Nanobody variants against a Hyphomicrobiales nucleotidyl transferase domain protein

The target was a polymerase nucleotidyl transferase domain-containing protein from Hyphomicrobiales, and the sequence used may represent a single domain of it.

Target sequence: MRRDELIEGILAEADAIRALGATALYIFGSRARDEARDDSDLDAYVDVAPERFGLVELVRLEDLLKSALQIEVQLSTRDALHPRLRARIEREAVRVL

Starting nanobody: QLQLVESGGGLVQAGGSLRLSCTASGFTYIMGWFRQGPGKEREFVASIWRSGRNIYYADSVKGRFTISRDNAKNTLYLQMNSLKSEDTAVYYCATHGYYDDDEDAVGGEIYWGKGTRVTVSS

Structure prediction before any mutation:
Amino acid sequence: MRRDELIEGILAEADAIRALGATALYIFGSRARDEARDDSDLDAYVDVAPERFGLVELVRLEDLLKSALQIEVQLSTRDALHPRLRARIEREAVRVL
Amino acid sequence: QLQLVESGGGLVQAGGSLRLSCTASGFTYIMGWFRQGPGKEREFVASIWRSGRNIYYADSVKGRFTISRDNAKNTLYLQMNSLKSEDTAVYYCATHGYYDDDEDAVGGEIYWGKGTRVTVSS
Repeated sequence: MRRDELIEGILAEADAIRALGATALYIFGSRARDEARDDSDLDAYVDVAPERFGLVELVRLEDLLKSALQIEVQLSTRDALHPRLRARIEREAVRVL
Repeated sequence: QLQLVESGGGLVQAGGSLRLSCTASGFTYIMGWFRQGPGKEREFVASIWRSGRNIYYADSVKGRFTISRDNAKNTLYLQMNSLKSEDTAVYYCATHGYYDDDEDAVGGEIYWGKGTRVTVSS
């Protein structure tokens, strides 16, 4: 799936994503660079409304994206990004929502 | 690979208490407990952010269960009071986190423990 198709698929779910407590969604990694193999995971992270986002919302949001896009999704929050990689990830990330 | 080890399950009479523990081998951000009763799907019980400020409970356990964590010990707790037969389940620890030395982890992933059994007898 090309990056533009990924972005369109995510945007089609924007209301559901926001309903789960995400206030922004970013993609990064090979899919964001349009360099992905067909079996590559989607790397994504979200900003969240912390007063209404917990572990169940994270699990549900990952499942929503997997179902909508029919690819494997590795979903994180901004604060859970690996500290050695965070600055690079944030610099390369593409905001979708 | 981040590992989660639950403990503290057992047999208890209705109205009794148990305390579950879960120790993680890596960085944990959002942690929580899920449970699966006989013939049921896995359901959410409680979750807590690393800061300790954002705590959520399923309606069925509010006021009876207390989730907490000790970040220095990398350990999650569930204090279960006023236990009911409906609380009988395998309790699973889950986390969003990463293993510090895992070069393949670019962000947090969801990890699950193997579970600890709680049986509440009437």

The site took in a target loop from P50 to G54, the hydrophobic helix residues L55, V56, L58 and V59, a strand carrying S76 and T77, and the stretch from D79 to L85, along with F28 and V48.

Positions are numbered sequentially along each chain, without an antibody numbering scheme. All structures were generated by a model, and the effects on binding were predicted from them rather than measured. Each variant was made from the current lead and compared with it, beginning with the starting nanobody.

The first replacement was S to L at position 47, where the serine rested against target L55. The variant came out behind in the prediction and was set aside. It could not be placed on the target with confidence, so its contacts are unknown, but leucine may have been too bulky so close to the helix.

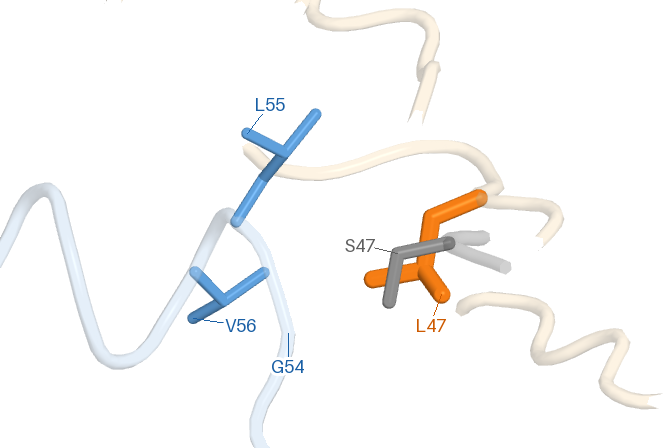
S to L at binder position 47, with the old side chain in gray, the new one in orange and target G54, L55 and V56 in blue. Each close-up shows one of several predicted models, with close polar atoms joined by dashes; the text counts only contacts that most of the models share.

G to H at position 108 replaced a glycine whose backbone hydrogen-bonded to target S76 and to the backbone of A80. The prediction put it about level with the current lead, which stayed. The histidine lay against target Q74 without those bonds, while binder H96 gained hydrogen bonds to target T77. Losses and gains may have offset each other.

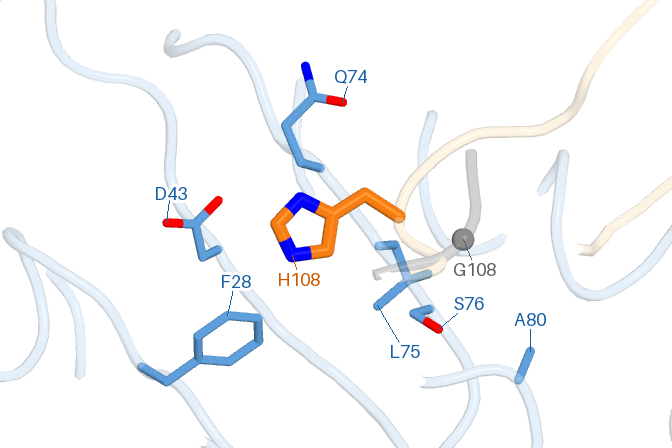
G to H at binder position 108, shown with target residues including Q74, S76 and A80.

Y to S at position 56 removed a ring that lay over target E51, F53 and G54, from a residue that hydrogen-bonded to the target backbone from P50 to F53. The result was about even, and tyrosine was retained. Serine made no lasting contact, and binder I30 lost touch with target F53. The contacts do not explain why this cost so little.

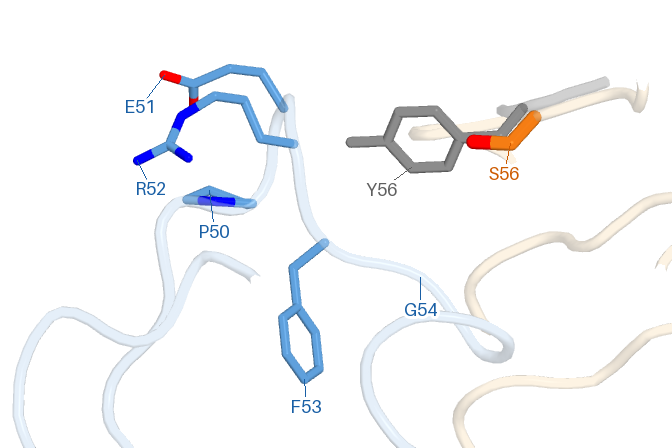
Y to S at binder position 56, beside the target loop from P50 to G54.

G to Y at position 32 put an aromatic ring where glycine had only grazed target L55. This one came out behind in the prediction. No reliable binding arrangement emerged, possibly because the ring had no room beside the target helix.

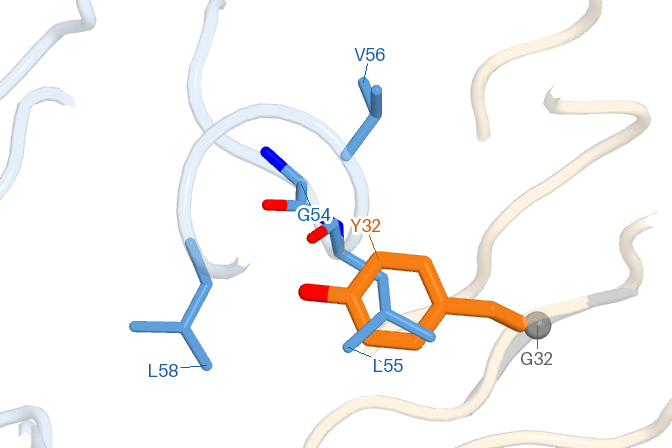
G to Y at binder position 32, laid onto the earlier design's pose, with target G54, L55, V56 and L58.

G to H at position 32 gave the same glycine, at the edge of contact with target L55, a smaller and more polar ring. It too fell behind the current lead in the prediction. Its placement was uncertain, and the result suggested that polarity did not make a ring acceptable here.

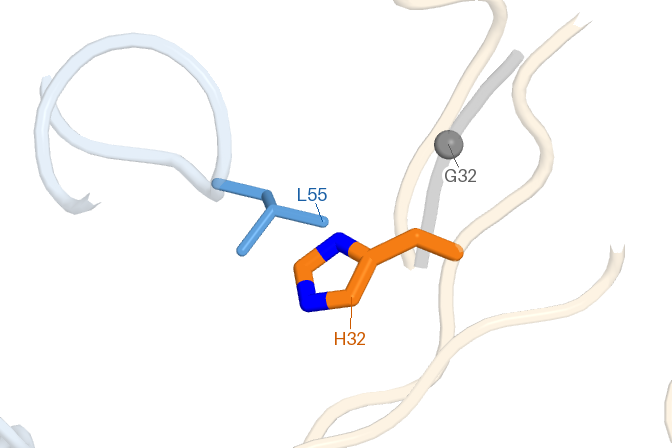
G to H at binder position 32, shown with target L55.

Y to M at position 98 exchanged a tyrosine lying against target H82 and P83 for a flexible side chain. The two designs finished roughly level, and the current lead stood. Methionine kept those contacts and reached target A80, while binder I30 lost contact with target F53. This patch appeared to accept nonpolar surface with or without a ring.

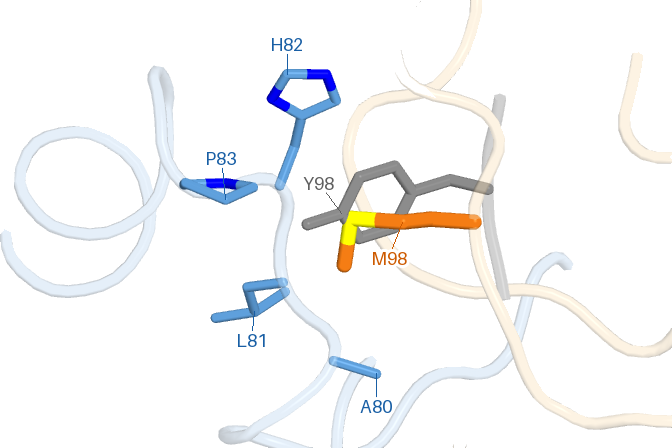
Y to M at binder position 98, alongside target A80, L81, H82 and P83.

G to I at position 32 introduced a branched aliphatic group where glycine had brushed target L55. In the prediction it came out behind, so glycine stayed. The complex could not be modelled confidently. Isoleucine ordinarily pairs well with leucine, so space or backbone geometry was the likelier obstacle.

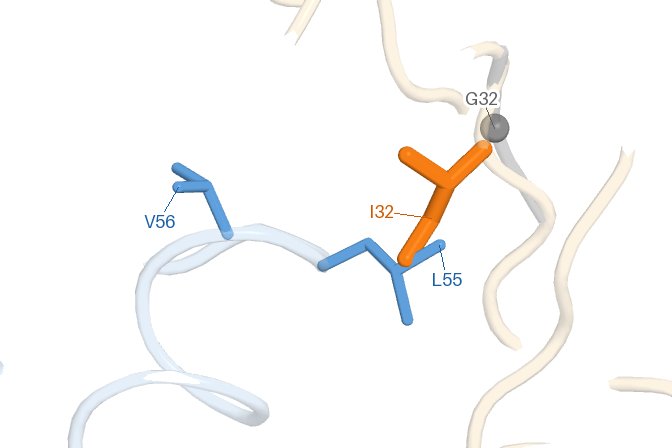
G to I at binder position 32, superimposed on the earlier design's pose, with target L55 and V56.

N to Y at position 54 replaced an asparagine that hydrogen-bonded to the backbone of target P50. The variant came out far ahead in the prediction and became the current lead. Tyrosine gave up that bond and settled against target P50 and E51. Elsewhere, binder F34 reached target V56, and binder S47 and H96 gained hydrogen bonds to the backbones of target L55 and T77, respectively. Binder I30 lost contact with target G54, and binder G108 lost its bond to target S76. Aromatic rings stack well on proline, which probably helped, though the small shifts across the interface may also have contributed.

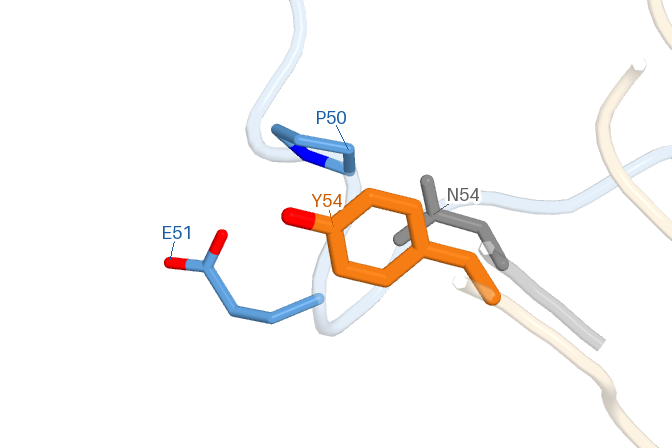
N to Y at binder position 54, shown with target P50 and E51.

I to G at position 110 removed the side chain that covered target L58 and V59. The prediction left this variant far behind, and isoleucine was kept. No dependable structure of the complex resulted. Hydrophobic cover on this face of the helix was probably important, and glycine may also have loosened the binder loop.

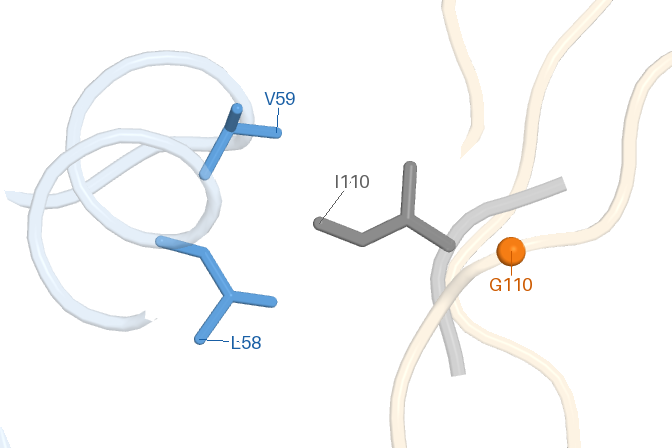
I to G at binder position 110, alongside target L58 and V59.

A to P at position 105 changed a loop residue in only glancing contact with target H82 and L85. It came out about level and was not carried forward. Proline touched the same residues just as lightly, suggesting that the loop tolerated a stiffer backbone without profiting from it.

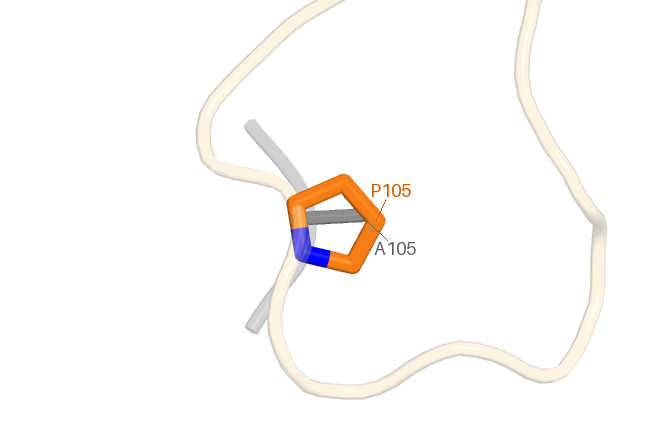
A to P at binder position 105, with no target residue close enough to be drawn.

I to L at position 30 reshaped a side chain that sat against target F53 and L55. The prediction was essentially unchanged, and isoleucine stayed. Leucine kept those contacts and added target G54, while the hydrogen bond from binder Y29 moved to the backbone of target D79. Either isomer seemed to suit this hydrophobic patch.

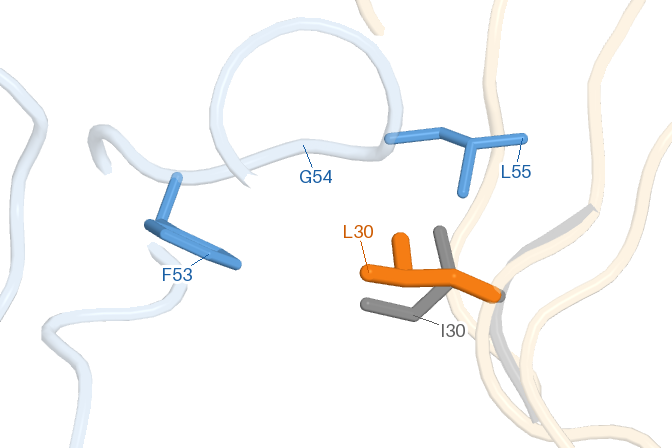
I to L at binder position 30, beside target F53, G54 and L55.

Y to D at position 99 put a small acidic residue in place of a tyrosine that scarcely reached target H82. This variant came out ahead in the prediction and took over as the current lead. Aspartate was just as marginal a neighbour of target H82, so the contacts do not account for the gain. A longer-range attraction to target R84, or a better match to a solvent-facing position, are possibilities only.

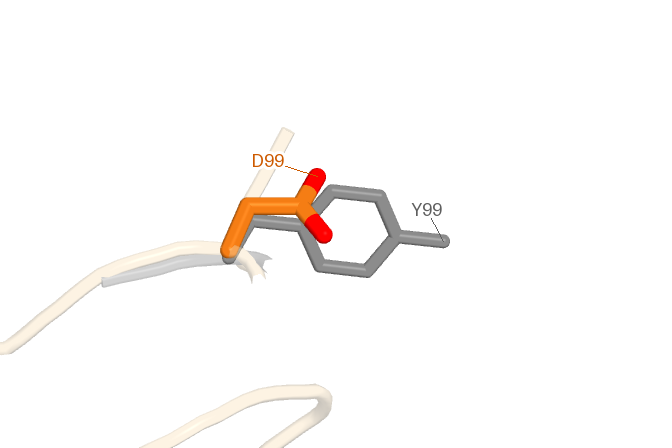
Y to D at binder position 99, where no target residue is near enough to appear.

A to M at position 94 lengthened a side chain that had just skimmed target L55. It came out behind in the prediction and was dropped. Methionine did press against that leucine, but binder F34 lost contact with it and binder S47 lost the hydrogen bond to its backbone. Binder H96 switched its bond from the backbone of target T77 to that of L75, and binder Y56 and G108 regained bonds to target F53 and S76. The longer side chain probably disturbed a better arrangement around target L55.

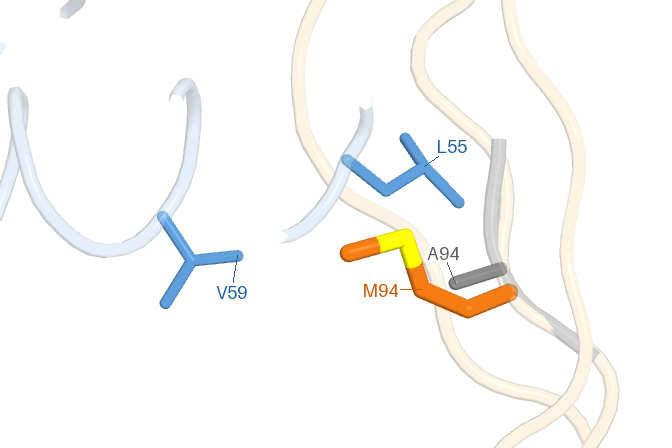
A to M at binder position 94, shown with target L55 and V59.

H to N at position 96 replaced a histidine that touched target L58, S76, T77 and A80 and hydrogen-bonded to both the side chain and backbone of T77. The prediction put the variant ahead, making it the current lead. Asparagine kept only the contact with target L58 and the bond to the T77 side chain. Around it, binder I30 regained target G54, the backbone of binder G107 bonded to target S76, and binder W112 met target V59. The smaller polar residue may have let its neighbours sit closer to the target.

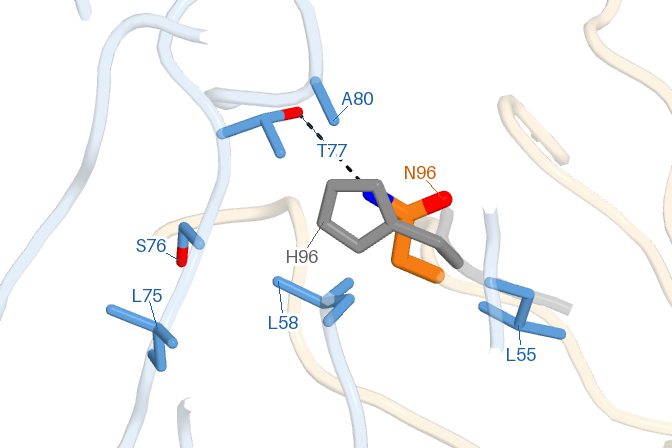
H to N at binder position 96, among target residues including L58, S76, T77 and A80.

G to S at position 32 added a small hydroxyl-bearing side chain where glycine had hardly touched target L55. It came out far behind in the prediction and was not kept. Serine and binder N96 both contacted target L55, but binder S47 no longer rested against it, and binder Y56 lost its packing against target F53 and G54. Since every replacement tried here fell behind, small or large, the position probably needed either the empty space or the backbone freedom of glycine.

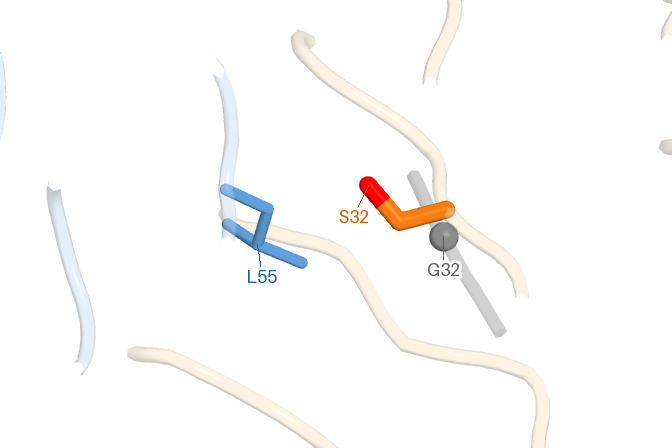
G to S at binder position 32, next to target L55.

D to T at position 100 removed a charge from a residue that by then made only faint contact with target H82 and R84. The outcome was about level, and aspartate remained. Threonine had no persistent partner on the target, while binder I110 gained contact with target E62. The aspartate side chain apparently contributed little.

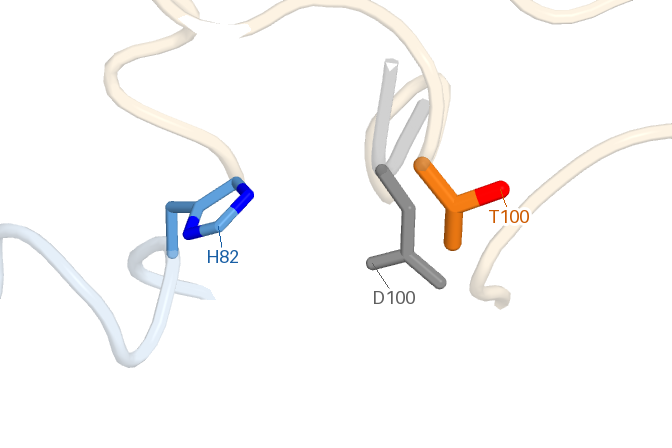
D to T at binder position 100, shown with target H82.

The best design overall carried N to Y at position 54, H to N at position 96 and Y to D at position 99, and it came out far ahead of the starting nanobody in the prediction, with a confidently modelled interface.

Final sequence: QLQLVESGGGLVQAGGSLRLSCTASGFTYIMGWFRQGPGKEREFVASIWRSGRYIYYADSVKGRFTISRDNAKNTLYLQMNSLKSEDTAVYYCATNGYDDDDEDAVGGEIYWGKGTRVTVSS

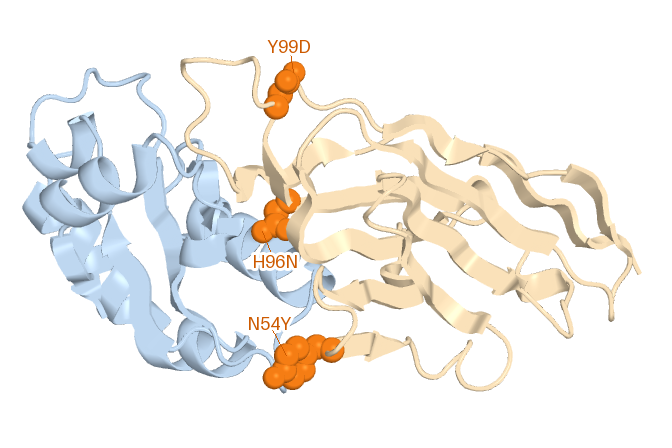
The whole final complex, with the target pale blue, the binder pale orange and the side chains that differ from the start as orange spheres.

The predictions favored a binder that covered the target's hydrophobic helix without crowding it. That meant a hydrophobic side chain at binder position 110 over target L58 and V59, and small residues near target L55: glycine at binder position 32, serine at 47 and alanine at 94. They also favored tyrosine at binder position 54 against target P50 and E51, a compact polar residue at 96 bonded to target T77, and, for less clear reasons, aspartate over tyrosine at 99. Binder Y29, F34, F44, W49 and W112 supplied further aromatic contacts but were never varied, while positions 30, 56, 98, 100, 105 and 108 each tolerated the one replacement tried. The changes the predictions argued against were adding a side chain at binder position 32, adding bulk at 47 or 94, and stripping the side chain from 110.